# Side-chain choices in a minibinder against a DUF2141 protein

Target, a DUF2141 domain-containing protein from Bacteroidota: MKNNHLIRIALLIFTCGIFANTHAQNTQVHITAIRSDKGKIILKIFKDQATFEKEQAFKTQSFDKKTLKNGELNVSIDLSPGTYGITLLDDENNDGKLEKSFVGMPKEGFGFSNFFLQKMKKPTFDEFKTQIKKDENKVQIKVKYM

Starting minibinder, 72 residues: MEELMKKIEKEMDRFFQEYDNPDEEEMEELAKELLKIIKEALGDDEELIKEVFELAKKMAYYQQIVLFLKAN

A model of the two together, with the target as the first chain:
């Protein structure tokens, strides 16, 4: 039996490639006590004391302040499960350089994950380290200015 | 007081230009230099020397932290 029927599927223009894969960011960082909407927030993420001491961030990420409300900002980052320390710099002049006040005081604010610095000394990694799970994580950072 | 604060700032600027990531011993040496400057300016006023020195140390350590956090 000869079959001369041509079955043409001419409408396979619907490609599975139209669906964009999105990755939900698993870590919500709630930042408080931001004093102005100028510049941007810089987060640096460290994995241990040794790389923290050497200024060798695992990840660096910057965020604008467009959604700043009442000194608060929420930002999201994606981290695989593990131990991390998150540092924050409030870079108000957006040039990555030290900005100084009237008496030579740095103007930039800073913060550390789940840890508010009481003494004016660089913290150890253990003081601000936090555990990140595969699912949703919440981290708090309160900004300190001089 | 304005002249004293300018001398403190100048010494801190010199130090942080020379030391990229100062350790605690180097920070203590800065503190010693700052105290010398303050004593030269304030003479016998031990209470004011103490107050200005505590402020200067706070300024120095604050600057260390900010510079550390800005490093690439």

The binder's third helix lay across a largely hydrophobic target surface that included Leu89, Leu98, Pro106, Phe110, Met120 and Met146. Around it stood the target's charged Lys44, Glu55, Lys100, Glu108, Lys121 and Lys122. The binder's first helix reached the target loop bearing Lys100.

All structures and binding effects described here came from computational prediction, not laboratory measurement. Each variant was built on, and compared with, the best design so far, called the reference. Substituted positions always belong to the binder.

## 1. Positions 68 and 72

Modeling suggested that, with Phe68 to Asn and Asn72 to His, the binder lost affinity. In helix 3, Phe68 had rested against target Phe52, Glu55 and Lys122. Asn68 hydrogen-bonded to the charged pair but left Phe52, while position 72 remained peripheral. The new bonds may not have repaid the lost aromatic packing.

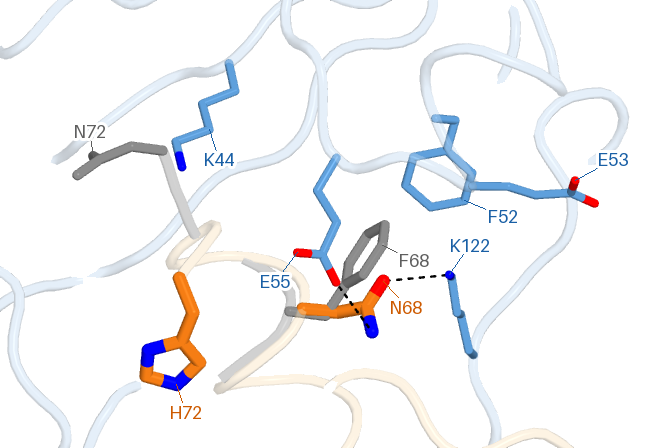
Phe68 to Asn and Asn72 to His, with old side chains gray, new ones orange, and target residues including Phe52, Glu55 and Lys122 blue. Only one of the repeated predictions is pictured each time, with dashes for its possible hydrogen bonds; only those that persist from model to model count as bonds in the text.

## 2. Positions 61 and 69

With Tyr61 to Glu and Leu69 to Thr, the predicted complex weakened greatly. Tyr61 had covered target Met120 and Lys121, and Leu69 had met target Thr87 and Phe110. The variant could not be placed reliably, perhaps because both substitutions removed nonpolar surface from helix 3.

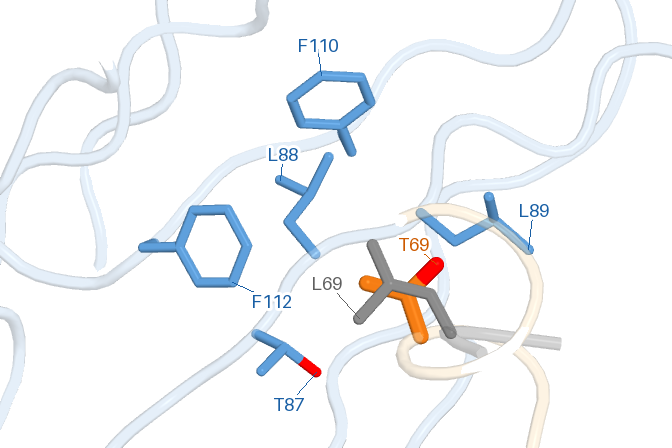
Leu69 to Thr beside target Thr87, Leu89 and Phe110.

## 3. Positions 65, 68 and 72

Predicted binding under Ile65 to Leu, Phe68 to His and Asn72 to Tyr was severely impaired. Leu65 kept target Phe110 and Lys122 but lost Met120 and Lys121. His68 retained the old ring's partners and bonded to the backbone of target Phe52, while Tyr72 only grazed the surface. The altered shape at 65 was a plausible but unisolated cause.

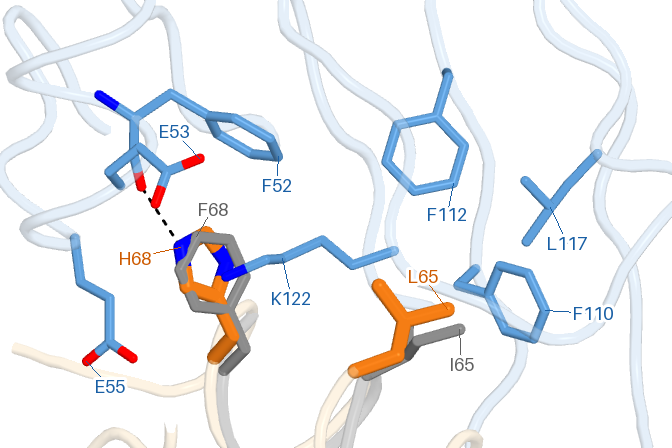
Ile65 to Leu and Phe68 to His near target Phe52, Phe110 and Lys122.

## 4. Positions 65 and 68

For Ile65 to Val with Phe68 to Tyr, computed binding was much lower. No dependable arrangement emerged. Valine shortened the side chain facing target Phe110, and tyrosine added a hydroxyl to the ring beside target Phe52; either might have disturbed the fit.

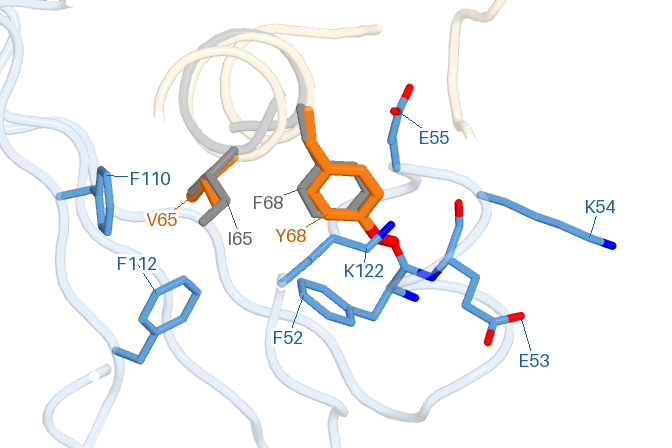
Ile65 to Val and Phe68 to Tyr near target Phe52, Glu55 and Phe110.

## 5. Positions 62 and 65

Tyr62 to Gly with Ile65 to His was predicted to be a strongly affinity-reducing change, and the binding geometry became uncertain. Both original residues had touched target Phe110 and Met120. Glycine tends to destabilize helices, and histidine may have been too polar for this patch.

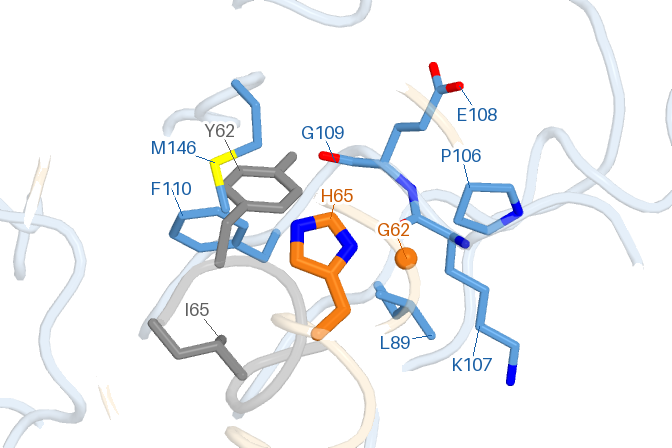
Tyr62 to Gly and Ile65 to His near target Pro106, Phe110 and Met146.

## 6. Positions 62 and 68

In the model, Tyr62 to Leu with Phe68 to Trp appeared to compromise binding badly. Leucine could not reproduce tyrosine's hydrogen bonds to the backbone of target Glu108 and Met146, and tryptophan might have crowded target Phe52. Without a trustworthy structure, neither explanation could be checked.

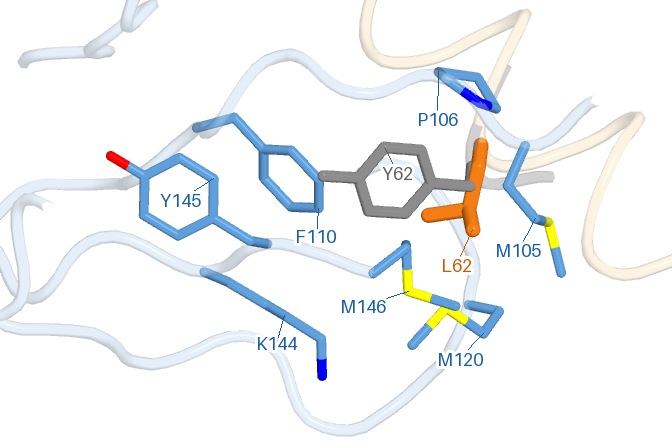
Tyr62 to Leu among target Pro106, Met120 and Met146.

## 7. Positions 62, 63 and 70

Modeling suggested a large loss of affinity upon Tyr62 to Ile, Gln63 to Met and Lys70 to Leu. These removed the ring at 62, the amide beside target Leu98 and the salt bridge to target Glu108. The binder found no convincing placement, so the responsible change stayed unknown.

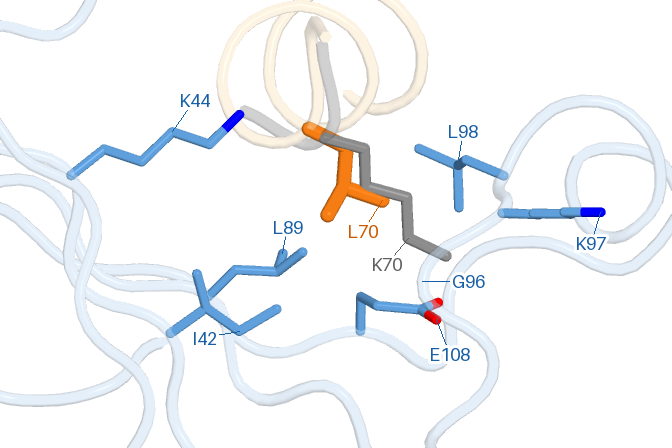
Lys70 to Leu near target Leu89, Lys97 and Glu108.

## 8. Position 66

After Val66 to Ile, the predicted complex stayed about as strong as before. The larger side chain kept target Leu98, Glu108 and Phe110 and exchanged Pro106 for Leu89, apparently an even trade. The starting design remained the reference.

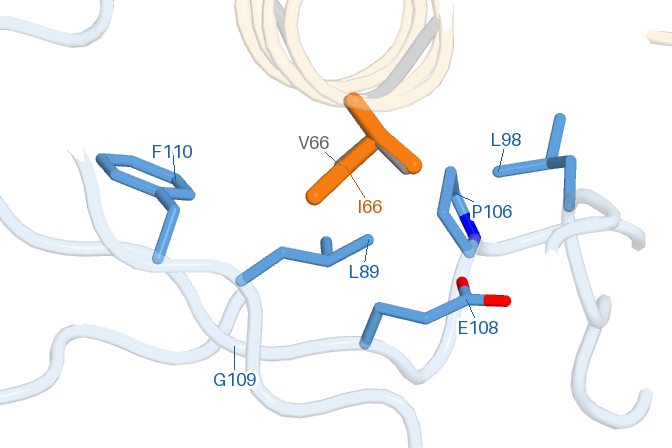
Val66 to Ile among target Leu89, Leu98, Pro106 and Phe110.

## 9. Positions 61, 62 and 71

Modeled binding under Tyr61 to Trp, Tyr62 to Arg and Ala71 to Thr was impaired. Trp61 kept the same partners, and Thr71 gained a hydrogen bond to target Glu55. Arg62 lost target Tyr145 and the backbone bond to Met146, and its charge may have been costly among nonpolar neighbors.

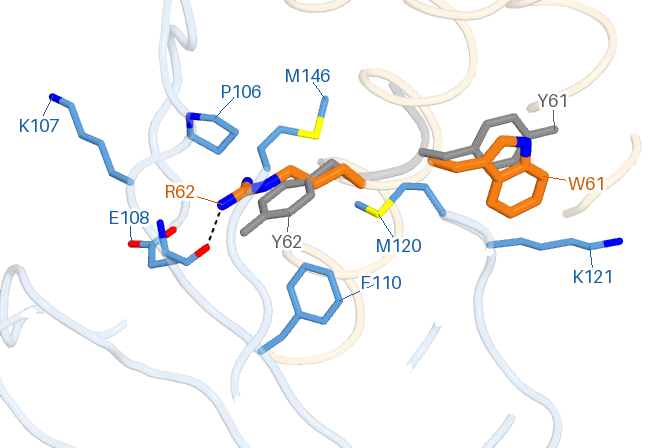
Tyr61 to Trp and Tyr62 to Arg near target Phe110, Met120 and Met146.

## 10. Position 65

For Ile65 to Arg, expected binding was far lower, and no reliable complex formed. This substitution came alone, so it exposed position 65 as sensitive. Isoleucine had nestled against target Phe110, Met120, Lys121 and Lys122, where a long cation probably suited neither the nonpolar surface nor the lysines.

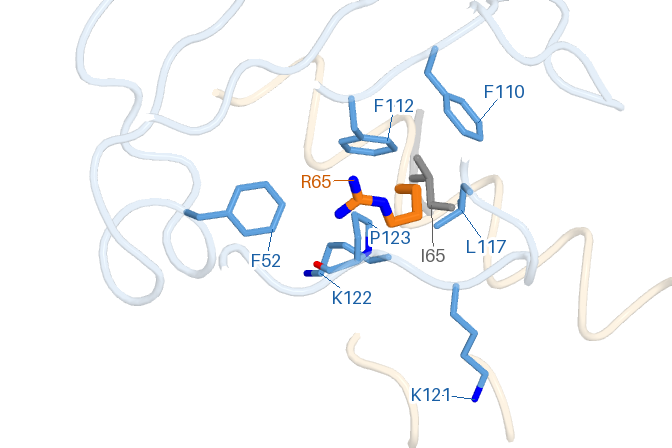
Ile65 to Arg, laid onto the earlier design's pose, near target Phe110, Lys121 and Lys122.

## 11. Positions 9 and 24

Glu9 to Asp with Glu24 to Gln was computed to be roughly affinity-neutral and was not kept. In helix 1, Asp9 formed a salt bridge with target Lys100, which Glu9 had scarcely reached. In helix 2, Gln24 gave up the bridge to target Lys121, possibly cancelling the gain.

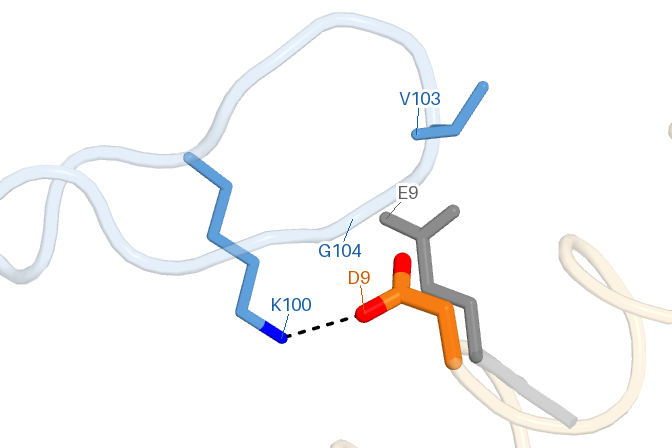
Glu9 to Asp beside target Lys100, Val103 and Gly104.

## 12. Position 9

In the prediction, Glu9 to Ser appeared to boost binding, and this variant became the reference. Serine hydrogen-bonded to target Lys100 and lay against Gly104. Elsewhere, binder Glu2 reached target Phe102 and binder Leu55 reached target Met105. A short polar side chain may have let this target loop settle closer.

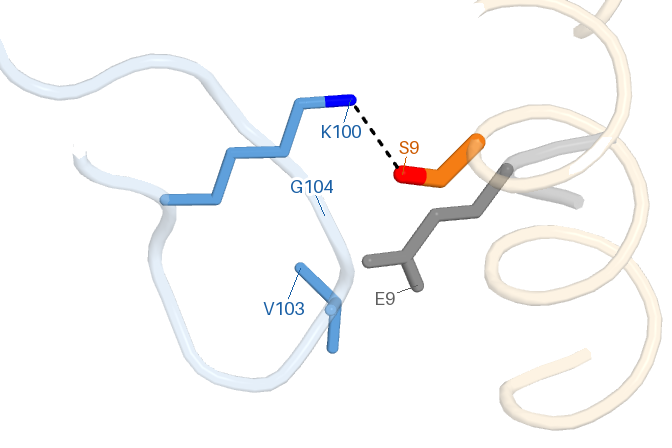
Glu9 to Ser beside target Lys100, Val103 and Gly104.

## 13. Positions 62, 66 and 69

Modeling suggested that, upon Tyr62 to Trp, Val66 to Trp and Leu69 to Phe, the binder lost much affinity. All three positions had faced target Phe110. Enlarging them together probably overfilled the interface, although the structure was too uncertain to show how.

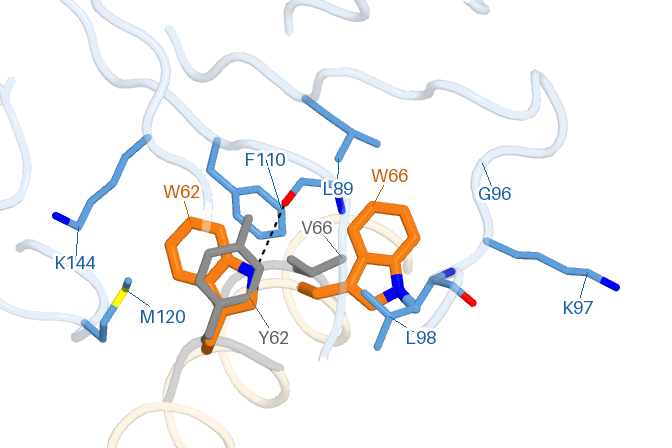
Tyr62 to Trp and Val66 to Trp near target Leu98, Phe110 and Met120.

## 14. Positions 62 and 70

Owing to Tyr62 to Ala and Lys70 to Met, the predicted complex strengthened, and both entered the reference. Ala62 surrendered tyrosine's hydrogen bonds but still touched target Pro106, Met120 and Met146. Met70 lost lysine's salt bridges to target Asp91 and Glu108, kept Leu89, and added Gly96 and Leu98.

Those polar bonds were evidently dispensable here, perhaps because burying polar groups costs them their contact with water. Neither substitution could be credited alone.

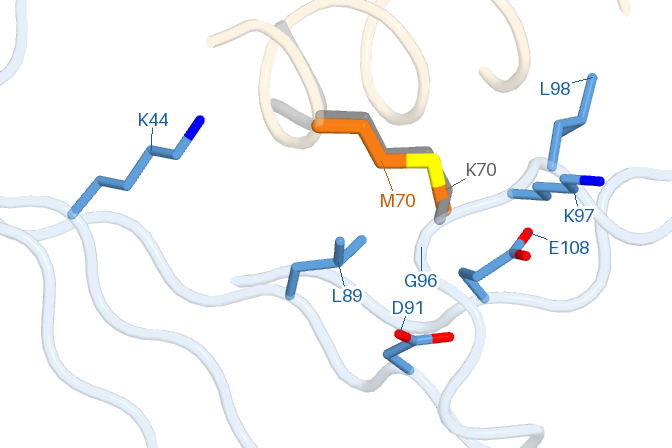
Lys70 to Met among target Leu89, Asp91, Leu98 and Glu108.

## 15. Position 61

Predicted binding under Tyr61 to Thr was essentially preserved. Threonine still met target Met120 and Lys121 and bonded to the Met120 backbone, which perhaps offset packing lost by binder Ala62 and Ile65. The reference kept tyrosine.

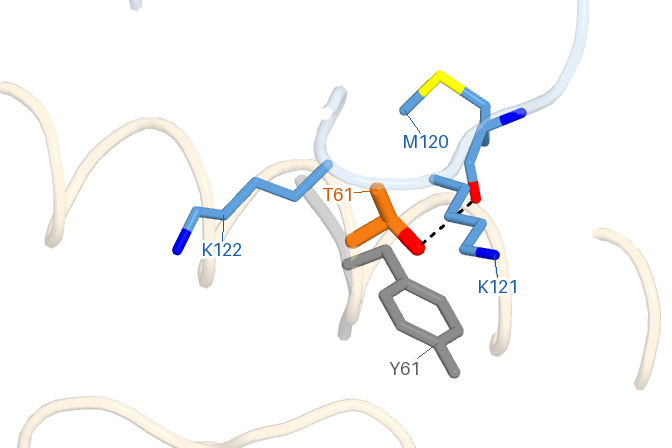
Tyr61 to Thr beside target Met120, Lys121 and Lys122.

## 16. Positions 62 and 69

For Ala62 to Met with Leu69 to Val, computed binding was far lower. Met62 added target Phe110, while Val69 exchanged target Thr87 for Phe112. These contacts did not explain so large a drop, though valine's shorter reach and weaker helix preference may have contributed.

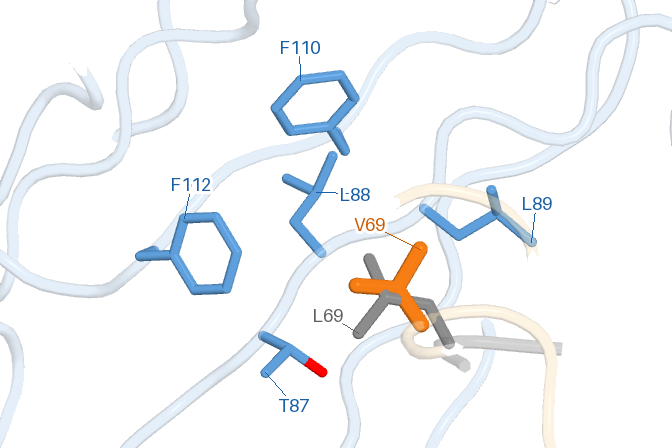
Leu69 to Val near target Thr87, Leu89 and Phe112.

## 17. Positions 2, 66 and 68

Together, Glu2 to Ile, Val66 to Ile and Phe68 to His were predicted to be affinity-enhancing, and all were carried forward. Ile2 extended the contact with target Phe102 to Val103, a good nonpolar match. Ile66 kept valine's partners. His68 stayed against target Phe52 while hydrogen-bonding to its backbone and to Glu55.

Histidine thus offered both a ring and polarity. However, it had also appeared in the much poorer variant 3, and Ile66 alone had been neutral, so the source of the gain remained open.

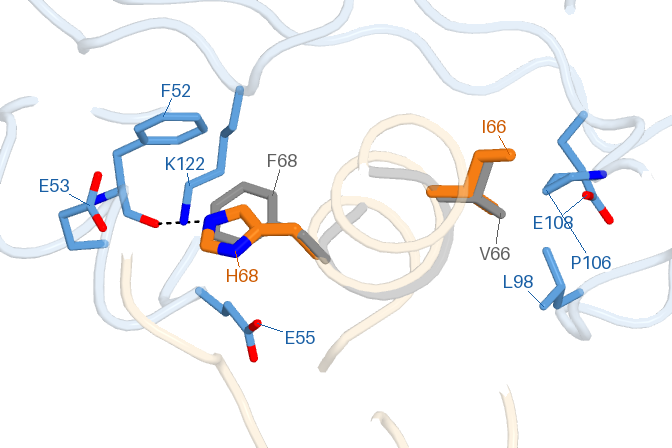
Phe68 to His and Val66 to Ile near target Phe52, Glu55 and Leu98.

## 18. Position 23

In the model, Asp23 to Ser appeared to be neutral and was not retained. Neither residue at this loop position made lasting contact with the target, which probably explained the indifference.

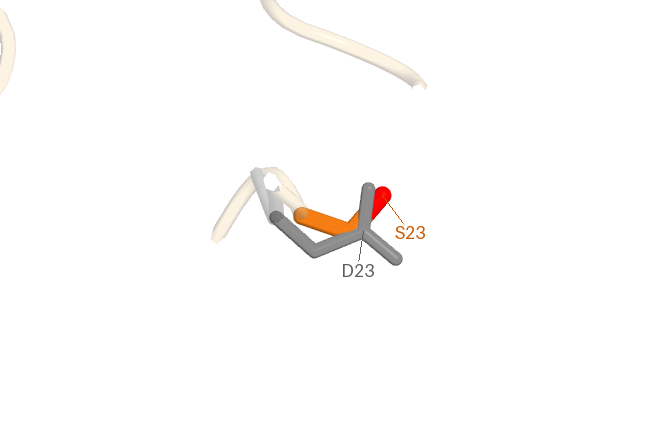
Asp23 to Ser, with no target residue close enough to be drawn.

## 19. Positions 48, 66 and 71

Modeling suggested that, upon Leu48 to Lys, Ile66 to Tyr and Ala71 to Ser, affinity fell sharply. Yet Tyr66 gained hydrogen bonds to the backbone of target Lys97 and Leu98, and Ser71 bonded to target Glu55. Position 48 stayed away from the target. The contacts gave no clear explanation, although tyrosine's bulk might have shifted the binder, or Lys48 might have unsettled its fold.

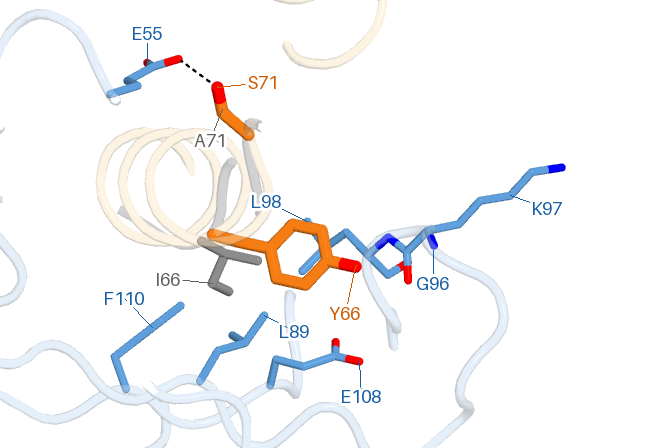
Ile66 to Tyr and Ala71 to Ser near target Glu55, Lys97 and Leu98.

## What the target favored

The best design was variant 17, predicted to bind far better than the start. It carried Glu2 to Ile, Glu9 to Ser, Tyr62 to Ala, Val66 to Ile, Phe68 to His and Lys70 to Met.

Final sequence: MIELMKKISKEMDRFFQEYDNPDEEEMEELAKELLKIIKEALGDDEELIKEVFELAKKMAYAQQIILHLMAN

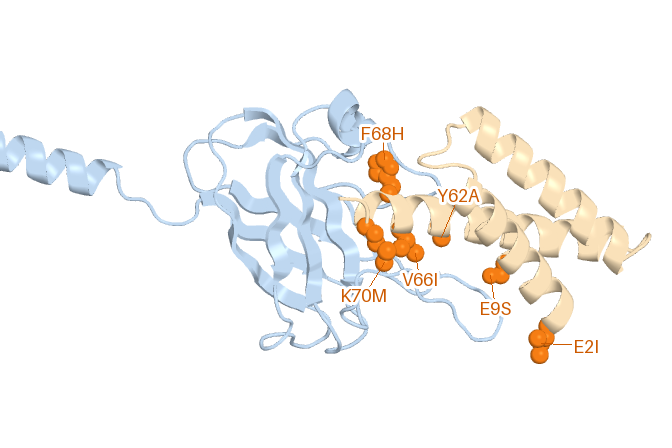
The whole final complex, with the target pale blue, the binder pale orange and side chains that differ from the start as orange spheres.

The predictions favored an interface carried by medium-sized nonpolar side chains on helix 3: Ile65 and Val or Ile66 against target Phe110, with Leu69 and Met70 against target Leu89. Alanine sufficed at binder position 62 when paired with Met70, and position 61 accepted Tyr or Thr. At 68, the favored designs held a compact ring, Phe or His, against target Phe52.

On helix 1, the predictions favored small, polar Ser9 beside target Lys100 and Gly104, the only gain traced to a single substitution. Nonpolar Ile2 plausibly complemented target Phe102 and Val103.

The predictions argued most directly against arginine at binder position 65. Other replacements of Ile65 or Leu69, and aromatic residues at 66, also accompanied large predicted losses, though always alongside other substitutions. Overall, a close nonpolar fit appeared to matter more than extra hydrogen bonds or salt bridges.